Variants of a nanobody against the mitomycin resistance protein McrB

The target was the mitomycin resistance protein McrB from Streptomyces lavendulae.

Target sequence: MTSSDGSDLTTLVNVGRSVARYFERIGITEIAQLRDRDPVELYERMSAAFGQRLDPCLLDTVMSAVDQAEGLPARPWWHYTPERKRLLAGEGHDRAGGTAGEGTA

Starting nanobody, numbered sequentially along the chain: QLQLVESGGGLVQAGGSMRLSCAASRNIINYKVGWHRQAPGKQRELVAKIYGTMIAYADSVKGRFTISRDNTKNTVYLQMNSLKVEDTAVYYCAALEYSGRDTYWGQGTQVTVSS

A model of the two together, with the target as the first chain:
């Protein structure tokens, strides 16, 4: 009838109902679907699906969720904040600057 | 394509140490790199991961295994100490590029821990 509760995203530490809805919006409903995923890619798909740039702290939670799905120990989401900031800065977060192209030559 | 080659496996007595290497065919600084292992009849499991400045270990190896990276050699290492018979497995290196679409796998290296 219902699937076992062990596949429910909300069983992951840091993942409550609202975070689970972000995953569900991009077609992720089971923990196994998070294995080997790039958390930045997931966060960007969530933002696109909701038509706005979501709170960057959501990415911390997504990083934690992916680690847990891969069998690594749960950690508080704020442990991921420094790396999240590096990843978003390294992703060319100033796309307007890069898109503007005027910064060339 | 990124190519990964594992080396350093072999036979070791319980309580011993061994270091595995994963040599990449190109710079991997922007990759999530993990060591996985698969024992006979079991599912492959991630034991250690390095991603940017983040390092994480499975509970079964925490305190015994250390993952590290040498970017000048495009190589990721797994130092395995206090080895147990339960650590016997084929160990695989896997890399996923940042913002990536594909995961690249090595062919694996056998680690056998004898009592």
């Amino acid at each position: 009838m219902t699937s076992s509760d062990g596949s429910d995203l909300t069983t992951l530490v840091n993942v409550g109902r609202s975070v689970a809805r972000y995953f569900e919006r991009i077609g992720i409903t089971e923990i196994a679907q998070l294995r080997d995923r790039d958390p930045v890619e997931l966060y960007e798909r969530m933002s696109a699906a909701f038509g706005q740039r979501l709170d960057p702290c959501l990415l911390d939670t997504v990083m934690s969720a992916v680690d847990q799905a891969e069998g690594l120990p749960a950690r508080p989401w704020w442990h991921y904040t420094p790396e999240r900031k590096r990843l978003l800065a390294g992703e060319g977060h100033d796309r307007a600057g890069g898109t503007a192209g005027e910064g060339t030559a | 394509q990124l190519q990964l080659v594992e080396s350093g496996g072999g036979l070791v007595q319980a309580g011993g140490s061994m270091r595995l290497s994963c040599a990449a065919s190109r710079n991997i600084i922007n990759y999530k790199v993990g060591w996985h292992r698969q024992a006979p009849g079991k599912q492959r499991e991630l034991v250690a991961k390095i991603y940017g400045t983040m390092i994480a270990y499975a509970d079964s190896v925490k305190g015994r295994f250390t993952i590290s990276r040498d970017n000048t050699k495009n190589t990721v290492y797994l130092q395995m100490n206090s080895l147990k018979v339960e650590d016997t497995a084929v160990y695989y290196c896997a890399a996923l590029e940042y913002s990536g679409r594909d995961t690249y796998w090595g062919q694996g290296t056998q680690v056998t821990v004898s009592s």

All structures and binding effects described here were predicted by computation, and none was measured in a laboratory.

Round 1 applied T53E/I55P to CDR2 of the starting nanobody, the first parent. T53 hydrogen-bonded to target E83 and lay against R86, while I55 only grazed target R75. Predicted binding was essentially unchanged, and the parent was kept. E53 retained a backbone hydrogen bond to E83 and formed a salt bridge with R86, which may have offset the lost side-chain hydrogen bond.

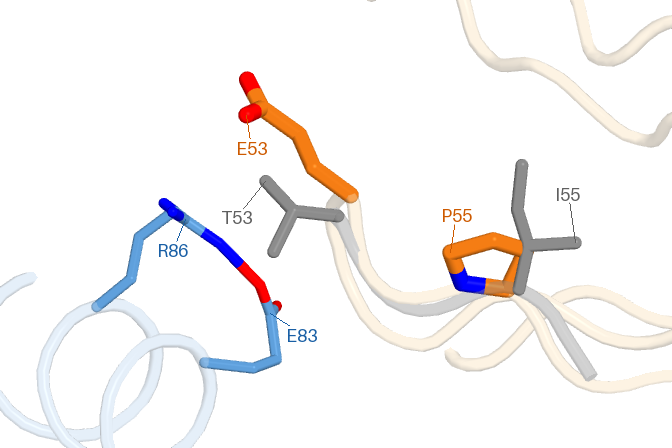
T53E/I55P beside target E83 and R86, with old side chains in gray, new ones in orange and target residues in blue. Throughout, dashed lines are the polar contacts of just the one model drawn; the description keeps to bonds found in a majority of the models.

Round 2 tested K32R/G100S. In CDR1, K32 bonded to the backbone of target R37 and paired with E70; in CDR3, the G100 backbone bonded to target D38. The variant ranked level with the parent and was set aside. R32 bridged target D36 and E70, but S100 found no lasting partner. The nanobody shifted, apparently trading CDR3 packing for contacts elsewhere.

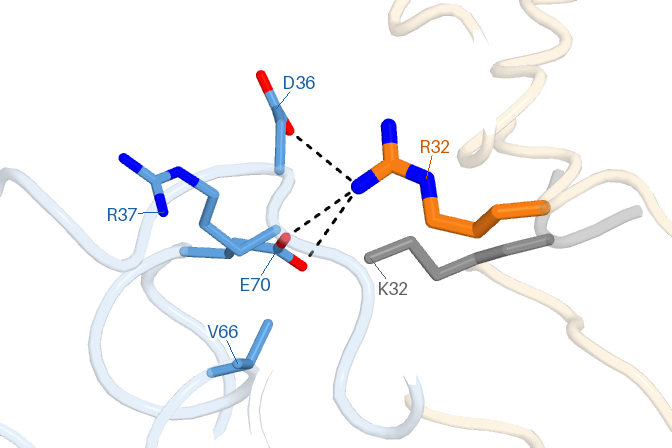
K32R with target D36, R37, V66 and E70.

Round 3 combined T53E/S99G. T53 contacted target E83 and R86, and the backbone of S99, in CDR3, hydrogen-bonded to target D38. Predicted affinity was far higher, and this variant became the parent. G99 kept the backbone bond, while E53 only brushed E83. Binder K32 gained a salt bridge to D38, and binder Y98 a hydrogen bond to E83. Glycine may have let the loop settle more favorably, although neither swap was tested alone.

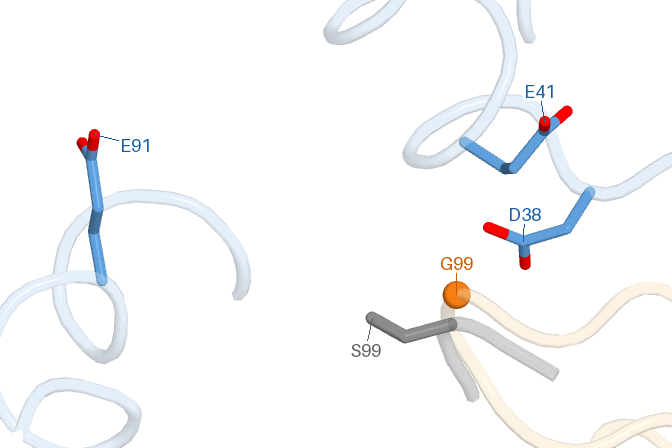
S99G with target D38, E41 and E91.

Round 4 introduced M54F/A56V in CDR2, where M54 rested against target Y80 and E83, and A56 against target L72. The variant ranked far lower and was discarded. It could not be placed reliably on McrB. One or both larger side chains may have crowded a close-fitting surface.

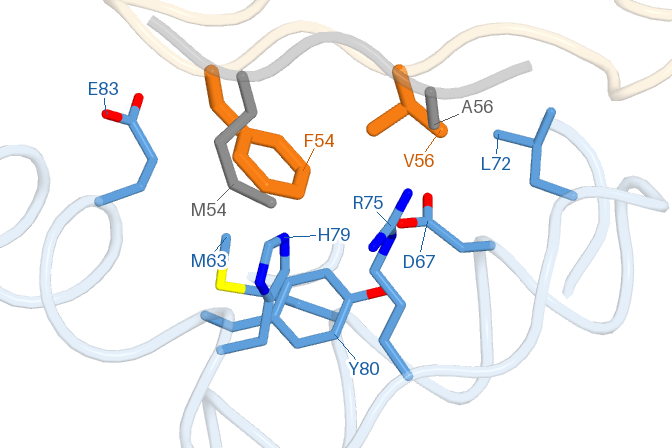
M54F/A56V near target L72, H79, Y80 and E83.

Round 5 altered CDR3 with G99S/R101E. The G99 backbone bonded to target D38, and R101 lay against target E41. Predicted binding was greatly reduced, so the parent stayed. No dependable arrangement of the complex emerged. A glutamate facing E41 could have been repelled, and serine could have restricted the loop, but the two effects were not separated.

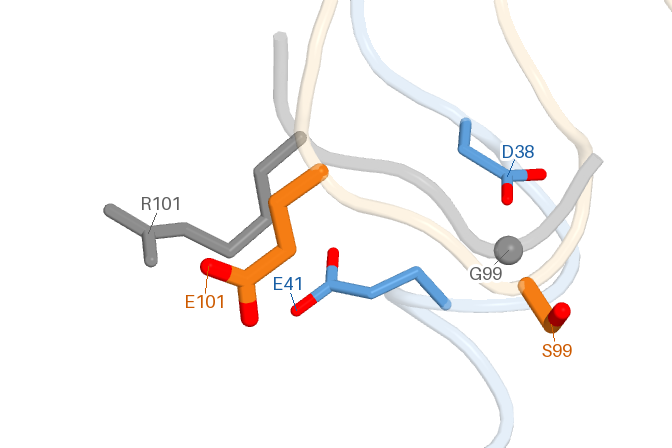
G99S/R101E with target D38 and E41.

Round 6 made the CDR2 swap Y51R, replacing a tyrosine that hydrogen-bonded to target D67. The modelled interaction got weaker, and the swap was dropped. R51 paired with target D38 and touched L87, while binder K32 switched from target D38 to E70 and binder A56 lost target L72. The arginine may have displaced an existing charge pair more than it added one.

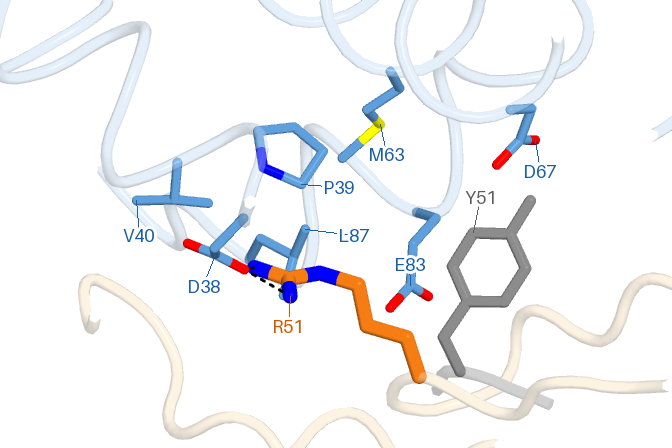
Y51R among target D38, P39, D67 and L87.

Round 7 tried M54L at the CDR2 position lying against target Y80 and E83. This variant was superior by the score and became the parent. L54 kept both contacts and also reached target H79. Binder K32 returned to target R37 and E70, and binder Y51 moved its hydrogen bond from target D67 to D38. Leucine, less flexible than methionine, probably fitted this helical patch more snugly.

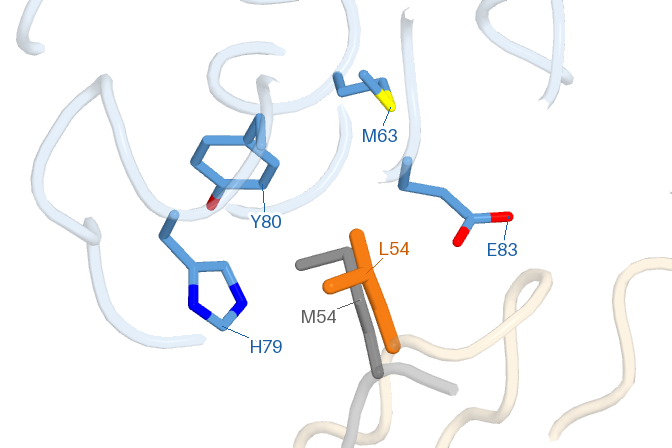
M54L with target M63, H79, Y80 and E83.

Round 8 placed Y98L in CDR3, where the tyrosine leaned on target L87. Predicted affinity was lower, and the parent was retained. L98 touched target V40 instead, while binder L54 lost target H79 and binder R101 lost its salt bridge to target E41. The cost may have come from these losses elsewhere.

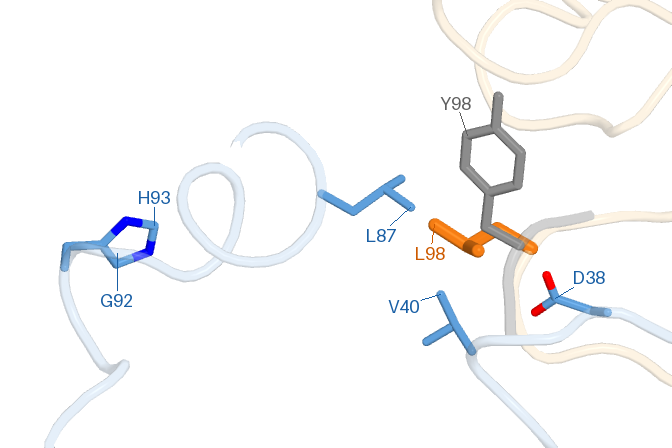
Y98L near target D38, V40 and L87.

Round 9 examined K49V in CDR2. The lysine formed salt bridges with target D67 and E70 and lay along L72. The modelled interaction became much weaker, and the swap was rejected. V49 kept only the L72 contact, and the nanobody shifted. Binder K32 picked up D67, but this apparently could not replace a positive charge positioned to meet both acids.

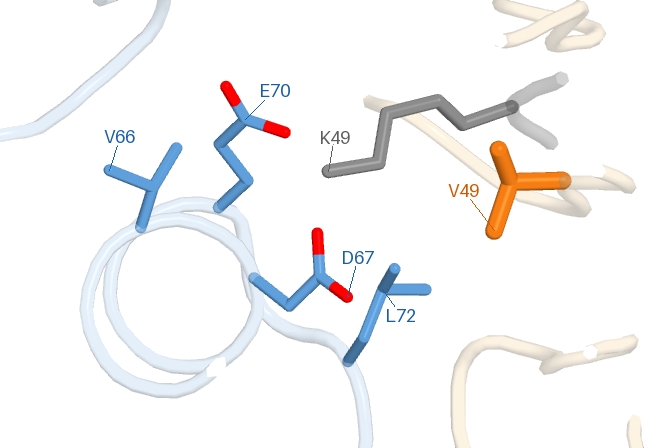
K49V with target V66, D67, E70 and L72.

Round 10 tested G99F at the CDR3 glycine whose backbone bonded to target D38. It ranked lower and was not kept. F99 preserved that bond and added contacts with target V40 and E91, but binder K32 lost target E70, and binder Y51 lost target D38 and P39. Accommodating the ring seemed to disturb more useful interactions.

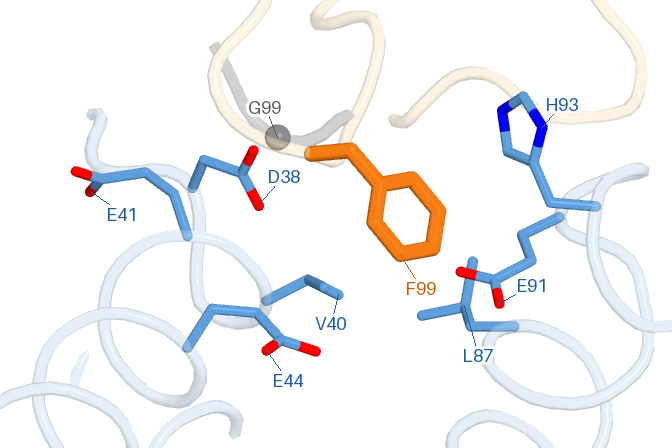
G99F near target D38, V40 and E91.

Round 11 made the swap Y98T, again removing the CDR3 ring that rested on target L87. Predicted binding was improved, making this the parent. T98 contacted target V40, and the only loss elsewhere was between binder Y51 and target M63. Leucine had also reached V40, so that contact alone did not explain the gain. The smaller threonine may have fitted without unsettling binder L54 and R101.

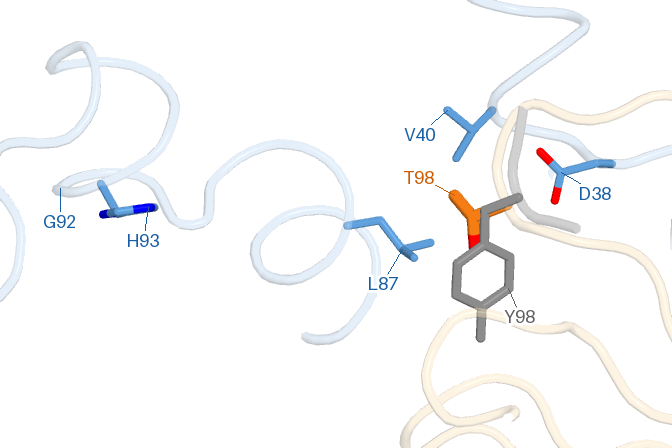
Y98T near target D38, V40 and L87.

Round 12 introduced Y57L at a CDR2 residue that only skimmed target L72 and P73. Predicted affinity was about the same, and the parent stood. L57 was equally peripheral, suggesting that the ring had contributed little.

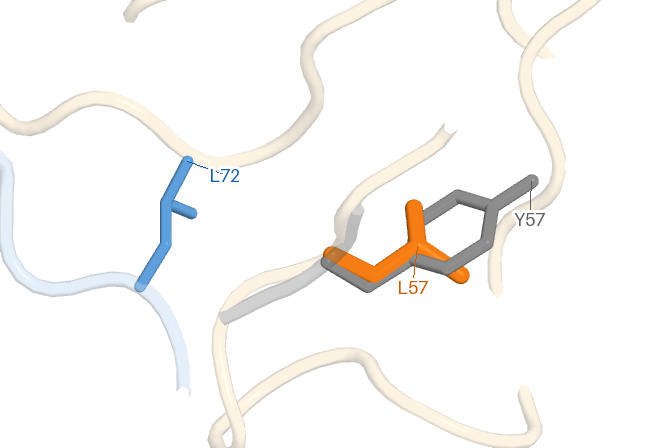
Y57L beside target L72.

Round 13 combined K49N/L54Y in CDR2. K49 paired with target D67 and E70 and touched L72, while L54 sat against target H79, Y80 and E83. The variant was far inferior by the score and was dropped. Its position on McrB was uncertain. Losing the lysine's charge was a plausible cause, given round 9, though the bulky tyrosine could also have contributed.

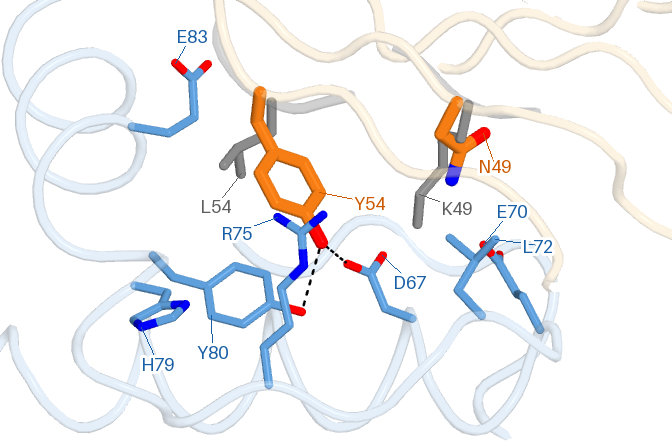
K49N/L54Y with target D67, E70, H79, Y80 and E83.

Round 14 reversed a CDR3 charge with E97K, at a residue in marginal contact with target D38. The modelled interaction held steady, and the swap was not adopted. K97 remained at the fringe of D38, probably too loosely placed to form a salt bridge, while binder R101 came near the like-charged target R37.

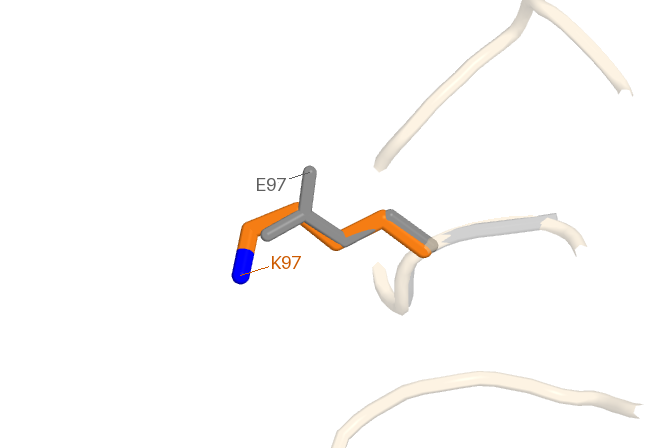
E97K, with no target residue close enough to be drawn.

Round 15 applied T98E to the CDR3 threonine touching target V40. Predicted binding was reduced, so threonine stayed. E98 formed a salt bridge with target R86 and contacted L87, but also approached the acidic E83. Binder E53 lost its contact with R86, and binder I55 its backbone bond to target R75. Repulsion and these losses likely outweighed the new charge pair.

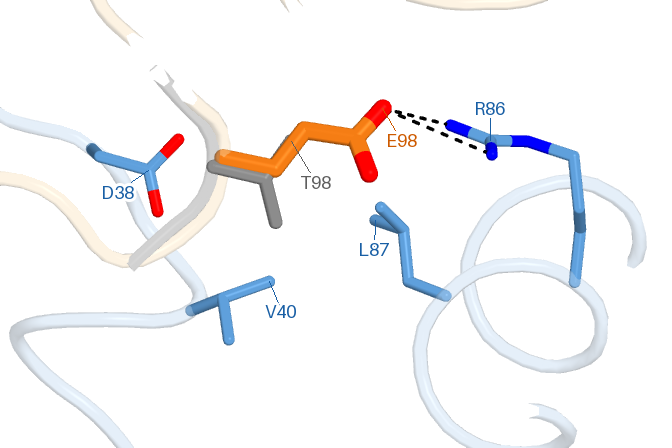
T98E with target D38, V40, R86 and L87.

Round 16 tried G99Y, where the CDR3 backbone hydrogen-bonded to target D38. The variant ranked lower than the parent and was set aside. Y99 kept the bond and lay against target V40 and E44, but binder E53 lost target R86 and sat near the like-charged E83. As with phenylalanine, local packing appeared to come at a cost elsewhere.

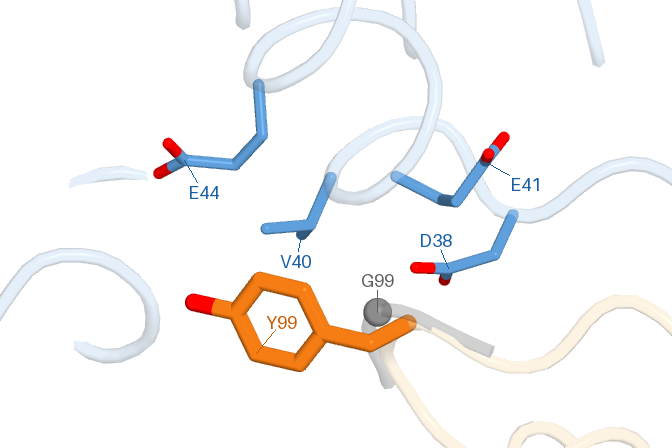
G99Y with target D38, V40, E41 and E44.

Round 17 tested A58I at a CDR2 alanine that scarcely reached target G71 and L72. Predicted binding was effectively unchanged, and the parent remained. I58 made similarly faint contact, suggesting room for bulk but little to pack against. Binder T98 gained contacts with target E91 and R95 without evident benefit.

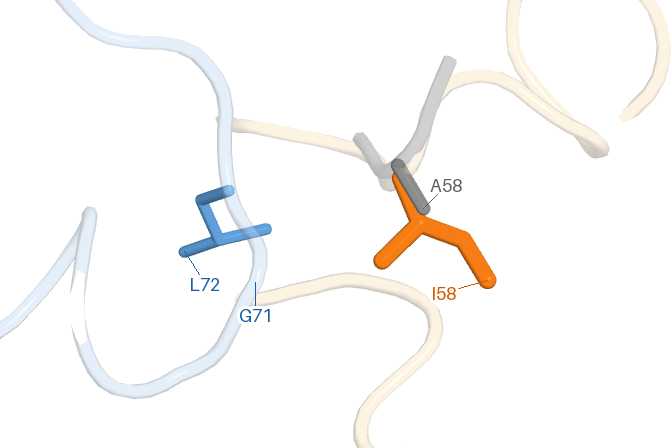
A58I beside target G71 and L72.

Round 18 introduced G52K/L54R in CDR2. G52 lay at the edge of target E83, and L54 nestled against target H79, Y80 and E83. Predicted affinity was far lower, and both swaps were rejected. No reliable binding geometry was obtained. Despite the nearby acid, long charged side chains may have fitted poorly where glycine and leucine had sat.

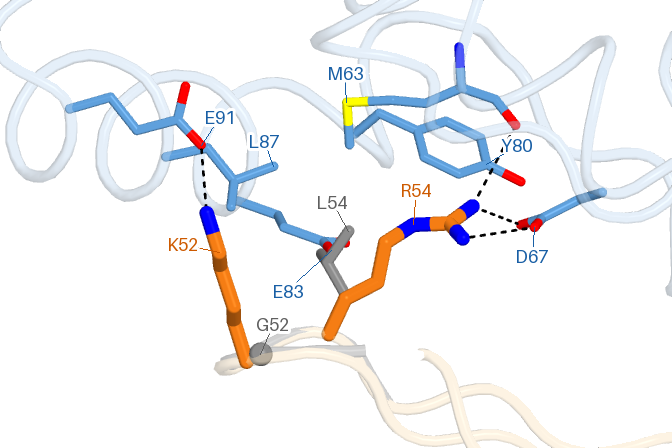
G52K/L54R, with the old binder laid onto the new pose, near target M63, D67, Y80 and E83.

The best design overall was the round 11 variant, which carried T53E/M54L/Y98T/S99G. It ranked far higher than the start, and its interface was predicted with confidence.

Final sequence: QLQLVESGGGLVQAGGSMRLSCAASRNIINYKVGWHRQAPGKQRELVAKIYGELIAYADSVKGRFTISRDNTKNTVYLQMNSLKVEDTAVYYCAALETGGRDTYWGQGTQVTVSS

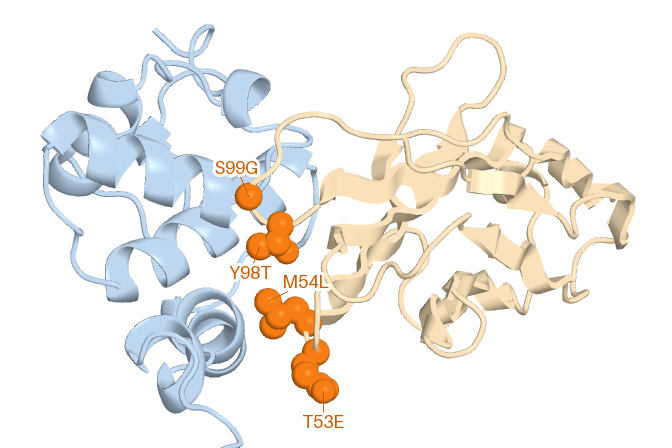
The whole final complex, with the target in pale blue, the binder in pale orange and side chains that differ from the start as orange spheres.

The predictions favored a binder that met McrB's acidic surface with well-placed lysines: K49 against target D67 and E70, and K32 against target E70 and the R37 backbone. They preferred leucine at binder position 54, against target H79, Y80 and E83, and tyrosine over arginine at binder position 51, beside target D38, P39 and L87. Binder L46 and A56 covered target L72. In CDR3, the preferred side chains were small, with threonine at 98 touching target V40 and glycine at 99 bonding through its backbone to target D38, while binder R101 paired with target E41.

The predictions disfavored loss of binder K49, aromatic rings at 99, and leucine or glutamate at 98. Double swaps that put an aromatic residue or arginine at 54, or glutamate at 101, also ranked far lower, although those swaps were not isolated. The swaps at peripheral binder positions 57, 58 and 97 mattered little. Added positive charge or packing was not enough in itself, and the predictions favored compact side chains that fitted alongside the existing contacts.